The target was the bacterial cobalamin biosynthesis protein CbiX.

Target sequence: MAKLLFLGVHGSADPTNAAMPFIMANGAKQAGHEAQIVLANEAVDLLTGPVAENLVPFGWPPFKEILAETLAAKIPIHV

Starting nanobody, numbered sequentially along the chain: QVQLVESGGGLVQAGGSLRLSCAASGAFRSLRIMTWFRQAPGKEREFVAAVIGNGILTTYLPSVKGRFTISRDNAKNTVYLQMSSLKPEDTAVYYCGGQRLSVSTDDDEYDYWGQGTQVTVSS

Folding the sequences together gives this model.
Amino acid sequence: MAKLLFLGVHGSADPTNAAMPFIMANGAKQAGHEAQIVLANEAVDLLTGPVAENLVPFGWPPFKEILAETLAAKIPIHV
Amino acid sequence: QVQLVESGGGLVQAGGSLRLSCAASGAFRSLRIMTWFRQAPGKEREFVAAVIGNGILTTYLPSVKGRFTISRDNAKNTVYLQMSSLKPEDTAVYYCGGQRLSVSTDDDEYDYWGQGTQVTVSS
């Protein structure tokens, strides 16, 4: 088991890269690792209601669904 | 500093409804997530519902989804849990929790806790 930190720096202007730290953290948790997320730069606003509700990454589920999985897995998100 | 005080618990028959309130004092708007947890006798504390940010984004324990609604009233510095279609298995002490620097449903990550309010659902 590893302890992994995922850094998010992209905001709503780049929806796919904004979602990627959450996608990877979810995958790491499913693989049996500990995962945490840190948001910096433009990513600090991803957890505001309008942004989180409306962000749709290209080729992935809506961000709110990816975020729901992150929360269900008890992965902490530090802002 | 934030202080959380729960209210609205009580005894209710199965199928009934209750609304729990969590009144906050201090820096309520600095909380990034507010959450209801519950602990039944002999069980671990479990996540029930959370409201994130300014009150739009919500998430729920699957067994309560569609029956419980969490909401946040920023003007009243209060978070609510509207419970309907209550079942005996919903019997627990309900706790309100808050985090300022992070967002998580893991109860180990919470900075602020209320004292709890008892909900008892009779068959």

All structures and binding effects here are model predictions, and experiments might show something different.

The first variant combined L57→I in the nanobody's CDR2 with S104→A in CDR3, and computed binding went down. In the parent, the best design so far, L57 only grazed the target's A52, E53 and L67, while S104 packed against target P76. The mutations moved a branch point toward the backbone and removed a hydroxyl. The variant could not be placed reliably, and either change might have been responsible.

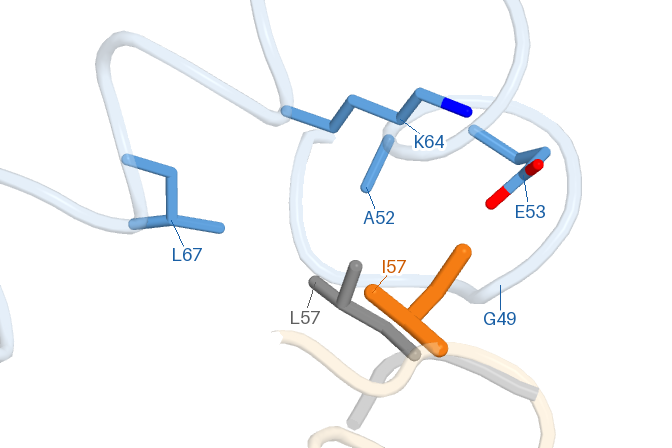
L57→I near target A52, E53 and L67, with the old side chain gray, the new one orange and target residues blue. Only one of the repeated predictions is pictured each time, with dashes for its possible hydrogen bonds; the text goes by what most predictions agree on, which may be fewer bonds.

L101→V, in CDR3, left computed binding essentially unchanged. Leucine and valine both made a main-chain hydrogen bond to the backbone of target V79. That bond does not involve the side chain, which probably explains the indifference. The parent was kept.

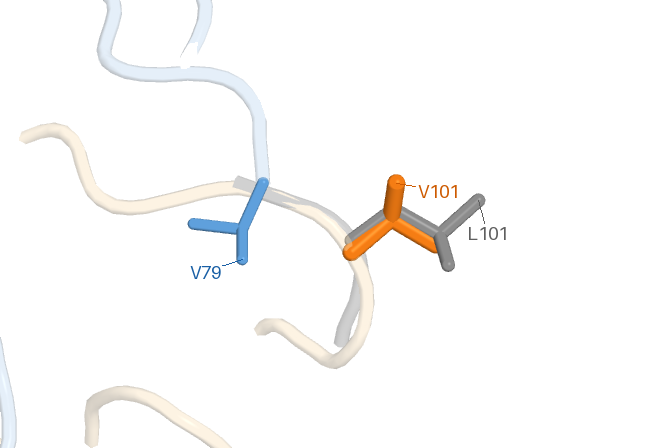
L101→V beside target V79.

With S104→F, the modelled interface deteriorated. Serine had rested against P76 in a target loop, and the phenylalanine variant had no dependable pose. The ring may have been too large for that spot, or the hydroxyl may have been missed.

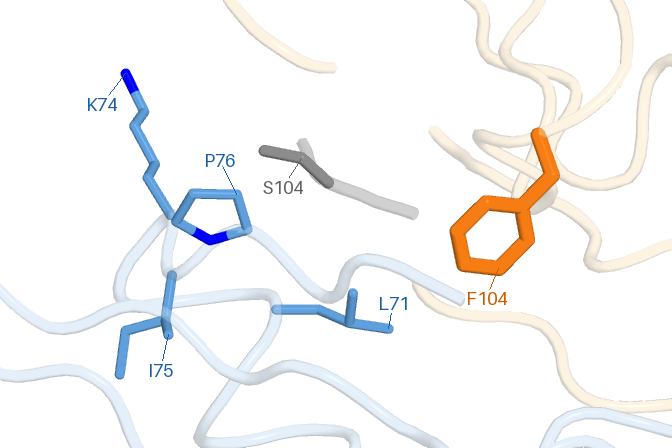
S104→F laid onto the parent's pose, near target L71, K74, I75 and P76.

A variant carrying N54→Y in CDR2 with S104→V and D106→L in CDR3 was predicted to bind far more weakly. N54 had brushed the target's G49 and P50, while S104 and D106 lay against its P76 and K74, respectively. Leucine removed a negative charge beside that lysine, a plausible cost, but with three polar residues replaced and no trustworthy pose, the loss could not be apportioned.

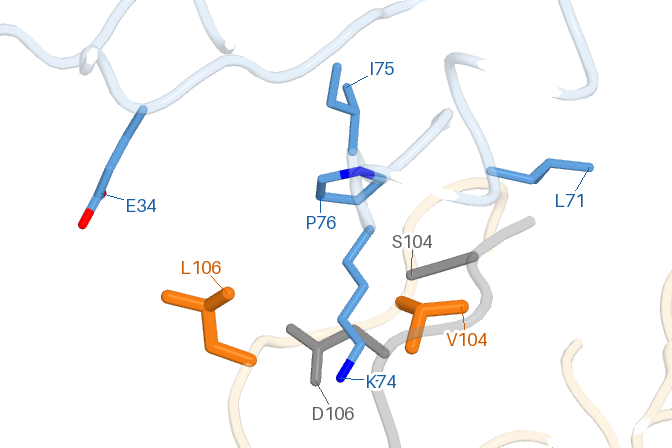
S104→V and D106→L superimposed on the parent's pose, with target L71, K74 and P76.

Pairing S102→H with T105→F in CDR3 made the modelled interaction weaker. S102 had packed against target H78, and T105 had both packed against target L71 and hydrogen-bonded to its backbone. A phenylalanine side chain cannot make that bond. This may have contributed, although the variant's placement was uncertain and the histidine could also have hurt.

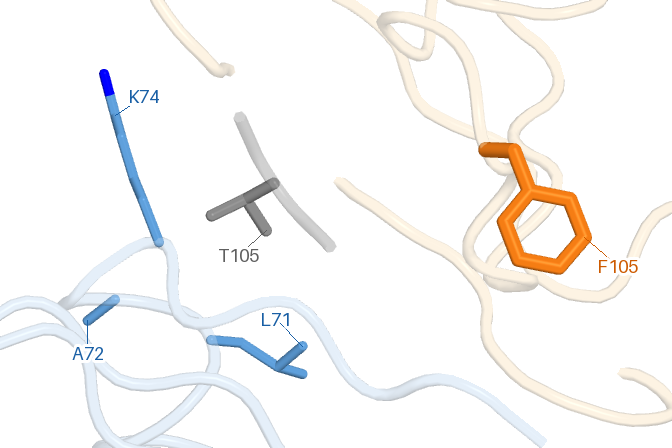
T105→F laid onto the parent's pose, beside target L71, A72 and K74.

S102→V together with S104→M sent computed binding sharply down. The two serines had sat against the target's H78 and P76, on either side of the backbone hydrogen bond from binder V103 to target I77. No convincing complex emerged, which suggested that larger, purely hydrophobic side chains suited at least one of these flanking positions poorly.

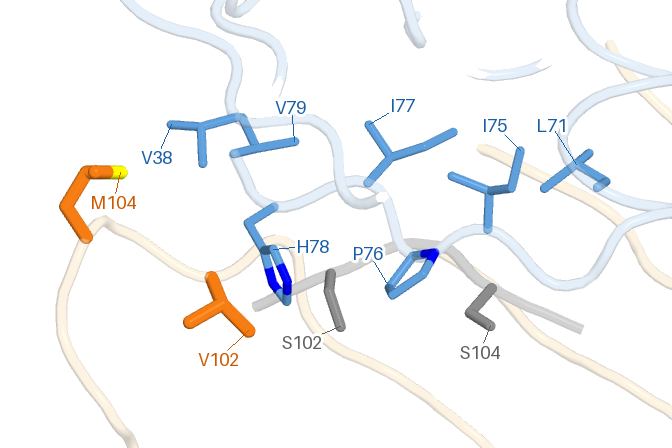
S102→V and S104→M overlaid on the parent's pose, along target I75 to V79.

L101→Y was computed to be about neutral. Tyrosine kept the backbone hydrogen bond to target V79, again suggesting that the main chain did the work here. Elsewhere, binder T59 came to pack against target L71, but with no net benefit, and the mutation was not carried forward.

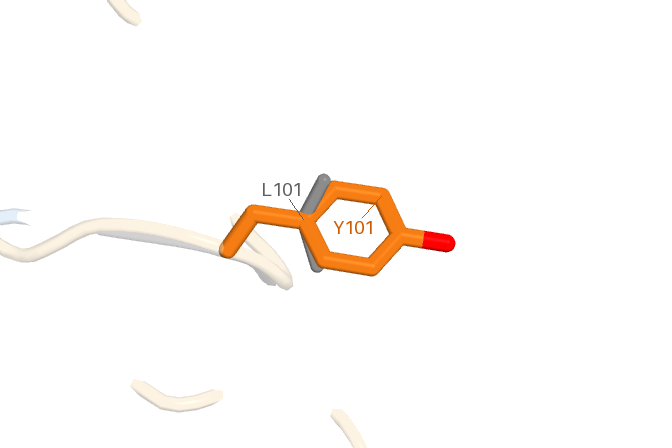
L101→Y, with no target residue close enough to be drawn.

S104→A on its own was computed to be unfavorable. The parent's serine had contacted target P76, whereas the alanine variant had no well-defined position on the target. Since alanine is smaller, crowding could hardly be the reason. Together with the phenylalanine result, this pointed to a role for the hydroxyl, although no hydrogen bond from it to the target had been seen.

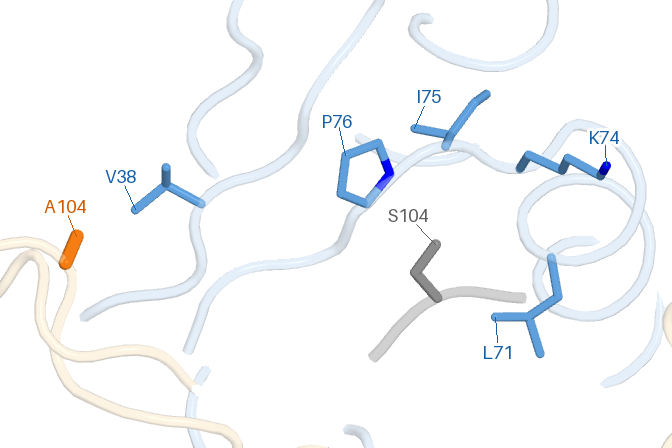
S104→A in the parent's pose, near target L71, K74, I75 and P76.

When T105→E and E109→F were made together in CDR3, the modelled interface deteriorated. T105 had hydrogen-bonded to the backbone of target L71, and E109 had leaned on target P76. Charged glutamate cannot donate a hydrogen bond as threonine does, which offered one explanation. Without a reliable pose, the effect of the ring at 109 remained unknown.

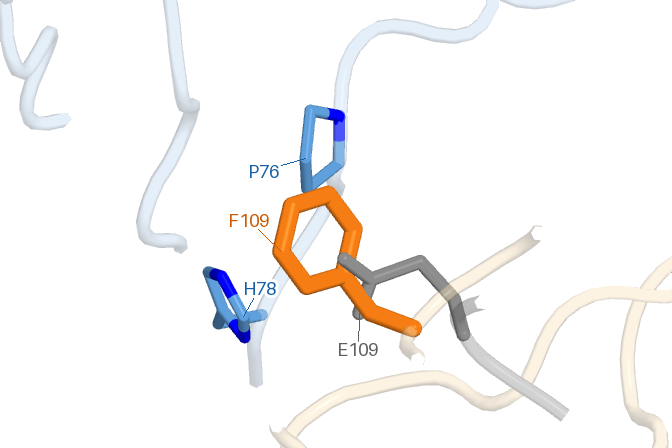
E109→F beside target P76 and H78.

The combination of L57→I, V103→T and E109→R made the modelled interaction much weaker. V103, in CDR3, had packed against the target's L47 and I77 while pairing with the I77 backbone. Threonine has nearly the same shape but would bring a hydroxyl into that hydrophobic contact. The variant also reversed a charge beside target P76 and reshaped a marginal CDR2 contact, and its pose was too uncertain to separate these effects.

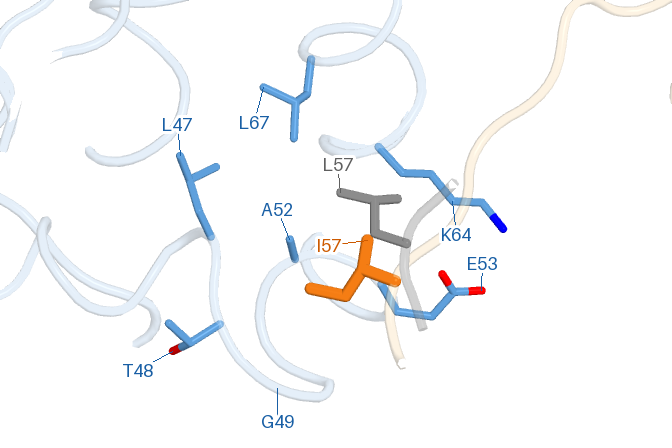
L57→I among target L47, A52, E53, K64 and L67.

The single CDR2 mutation T59→K lowered computed binding steeply. Threonine had only skimmed L71, on a target helix, and the lysine variant could not be positioned with confidence. Losing so light a contact hardly explained the drop. More likely, a long, charged side chain was difficult to accommodate beside that leucine.

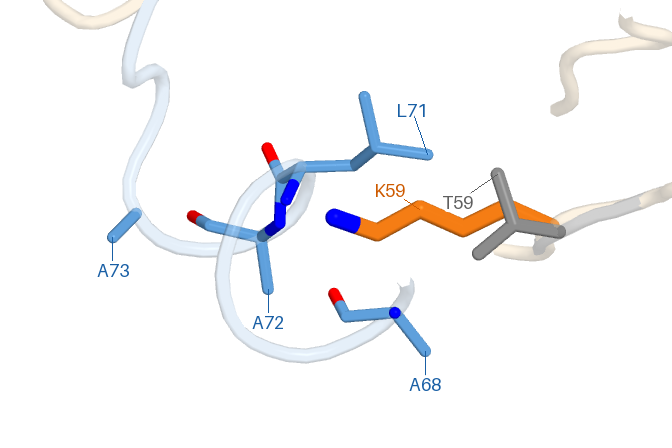
T59→K laid onto the parent's pose, near target A68, L71, A72 and A73.

With R32→H in CDR1, plus S104→L and E109→D, the nanobody was predicted to bind more weakly. R32 had lain against target V79, and the other two residues against target P76. The shorter side chains at 32 and 109 may have fallen out of reach, and position 104 again lost its hydroxyl, but there was no credible pose in which to check either idea.

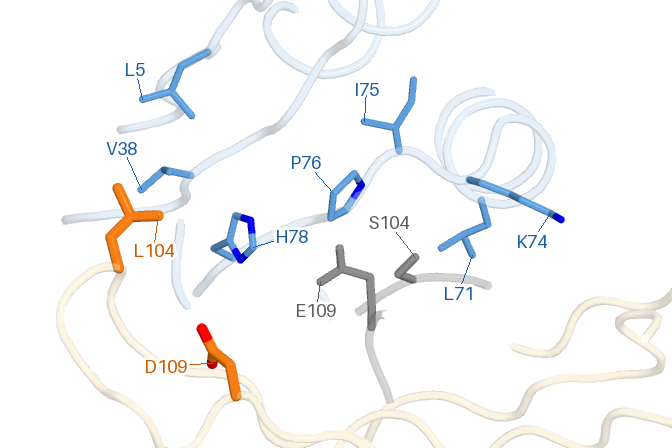
S104→L and E109→D superimposed on the parent's pose, with target K74, I75, P76 and H78.

Introducing two glutamates, S102→E and D106→E, was computed to be unfavorable. The original residues had packed against the target's H78 and K74, respectively, and the variant's binding mode was unresolved. Acids can pair well with histidine and lysine, but here any attraction apparently failed to offset other costs, perhaps the longer, more flexible side chains.

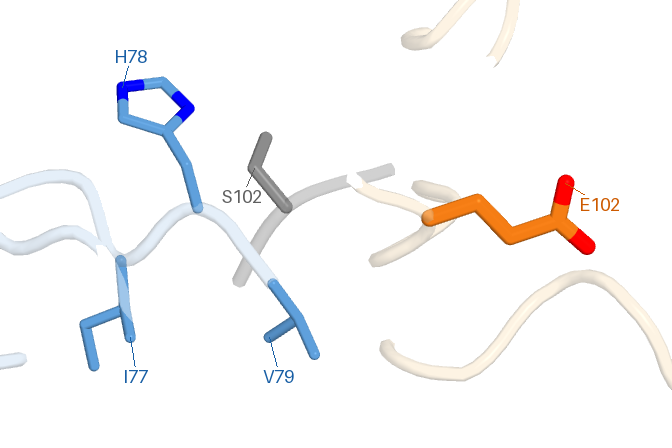
S102→E overlaid on the parent's pose, beside target I77, H78 and V79.

I56→V in CDR2, made with S102→W and V103→L, weakened the modelled interaction. I56 had covered the target's G49 and P50, S102 had met its H78, and V103 its L47 and I77. Enlarging two neighbors in CDR3 might have disturbed the close backbone pairing, though no secure pose was available to show it.

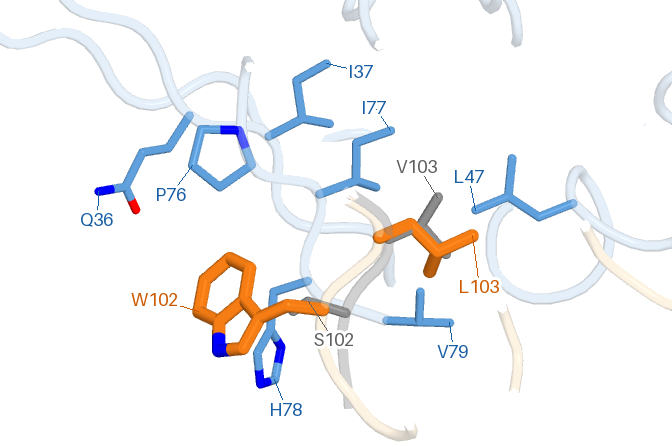
S102→W and V103→L with target L47, P76, I77, H78 and V79.

The next variant combined I56→G, S104→T and E109→Y, and the modelled interface improved greatly. Where glutamate had only packed against target P76, Y109 kept that contact, added packing against target H78 and hydrogen-bonded to Q36 on a target strand. Tyrosine seemed well suited, with a ring for the proline and histidine and a hydroxyl for the glutamine. T104 stayed against target P76 and, unlike the earlier replacements there, retained a hydroxyl.

Glycine at 56 gave up the packing against the target's G49 and P50, leaving a faint touch on G49. Meanwhile, binder L57 settled against target L47 and A52, and binder T59 against target L71, as though CDR2 had been freed to sit closer. Binder S102 lost its packing against target H78. No single mutation could be credited, and all three passed into the new parent.

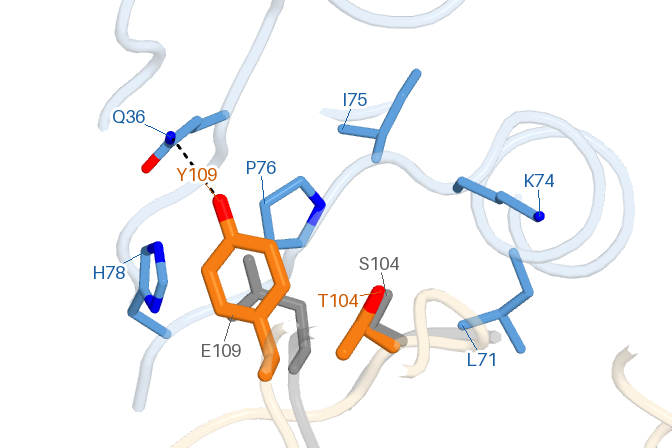
S104→T and E109→Y with target Q36, P76 and H78.

On that parent, V103→F was computed to be strongly unfavorable. Valine had packed against target L47, whereas phenylalanine reached the target's L47, T48, I77 and V79 and kept the backbone bond to I77. Binder I52 also gained contact with target L47, and binder L57 with target E53 and K64. However, the hydrogen bonds from binder L101 to target V79 and from binder Y109 to target Q36 both disappeared. The ring probably wedged CDR3 out of position, at a cost that extra packing did not repay. Valine was retained.

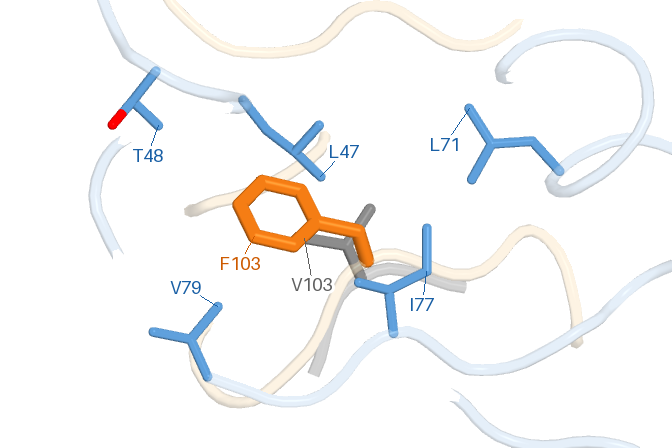
V103→F among target L47, T48, L71, I77 and V79.

With M34→V in CDR1 and L101→N in CDR3, computed binding went up. Neither methionine nor valine at 34 made a persistent target contact, and N101 made the same backbone hydrogen bond to target V79 as leucine had. The contacts therefore did not explain the gain, which may have arisen within the nanobody itself. Both mutations were carried forward.

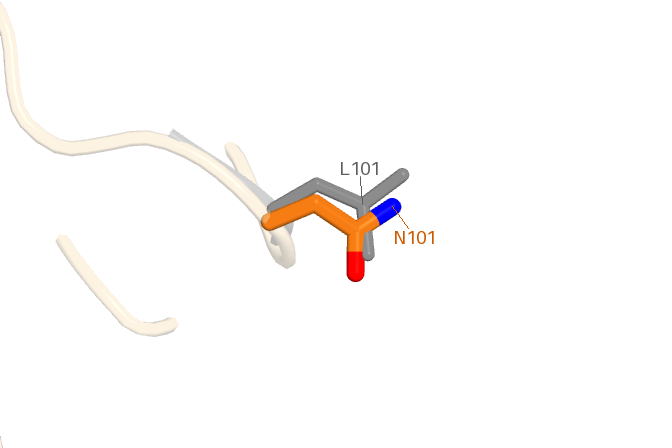
L101→N, with no target residue near enough to appear.

Adding G56→T, T104→F and T105→V to this parent made the modelled interaction far weaker. G56 had only brushed target G49, T104 had rested on target P76, and T105 had packed against target L71 and hydrogen-bonded to its backbone. Valine resembles threonine in shape but lacks the hydroxyl for that bond, while phenylalanine at 104 had already been unfavorable on its own in the starting nanobody. Losing both CDR3 hydroxyls was a plausible cause, although the variant could not be placed reliably and restoring a side chain at 56 might also have hurt. None of the three mutations was kept.

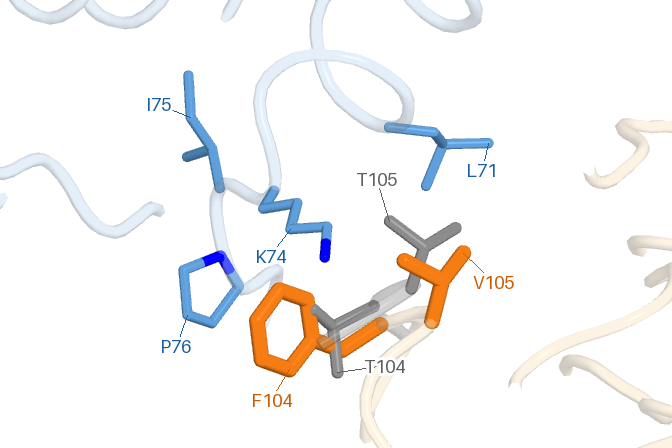
T104→F and T105→V near target L71, K74, I75 and P76.

S102→T gave a variant that was predicted to bind more tightly. In the parent, S102 was hydrogen-bonded to target H78. Threonine preserved that bond and added packing against the target's P76 and H78. Its extra methyl group seemed to supply contact without sacrificing the hydroxyl, a combination that histidine, valine, glutamate and tryptophan had not offered, although those were only tried alongside other mutations. The threonine was kept.

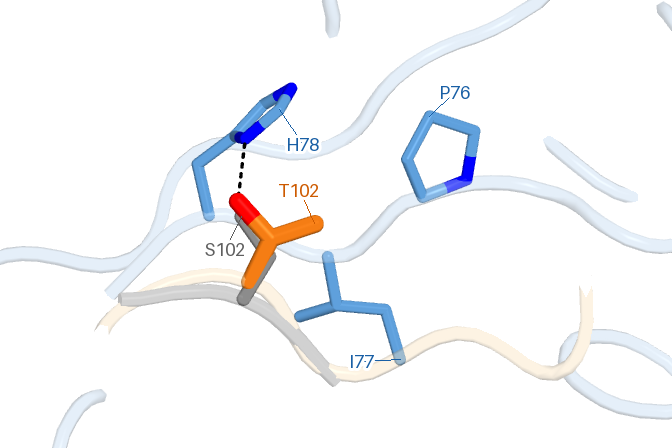
S102→T beside target P76, I77 and H78.

That variant was the best design of the run, carrying M34→V, I56→G, L101→N, S102→T, S104→T and E109→Y. It was predicted to bind far more tightly than the starting nanobody, and its interface was modelled with confidence.

Final sequence: QVQLVESGGGLVQAGGSLRLSCAASGAFRSLRIVTWFRQAPGKEREFVAAVIGNGGLTTYLPSVKGRFTISRDNAKNTVYLQMSSLKPEDTAVYYCGGQRNTVTTDDDYYDYWGQGTQVTVSS

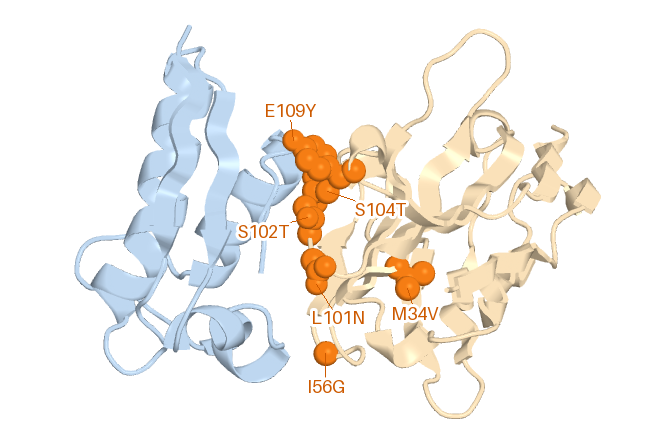
The whole final complex, with the target pale blue, the binder pale orange and side chains that differ from the start as orange spheres.

For this target, the predictions favored a CDR3 lying along the target's K74 to V79, held by backbone hydrogen bonds from binder 101 to target V79 and from binder 103 to target I77. Position 101 tolerated varied side chains, while 103 did best with a compact valine against target L47. Small hydroxyl-bearing residues were preferred around it, with threonine at 102 meeting target H78, at 104 target P76, and at 105 target L71. The best design also set Y109 against the target's Q36 and P76, D106 against its K74 and R32 against its V79. In CDR2, glycine at 56 accompanied closer packing of L57 and T59 on the target's L47, A52 and L71, though its contribution, like those of T104 and Y109, was never isolated.

The predictions argued against lysine at binder position 59, losing the hydroxyl at 104, and an aromatic ring at 103 that added packing at the expense of hydrogen bonds.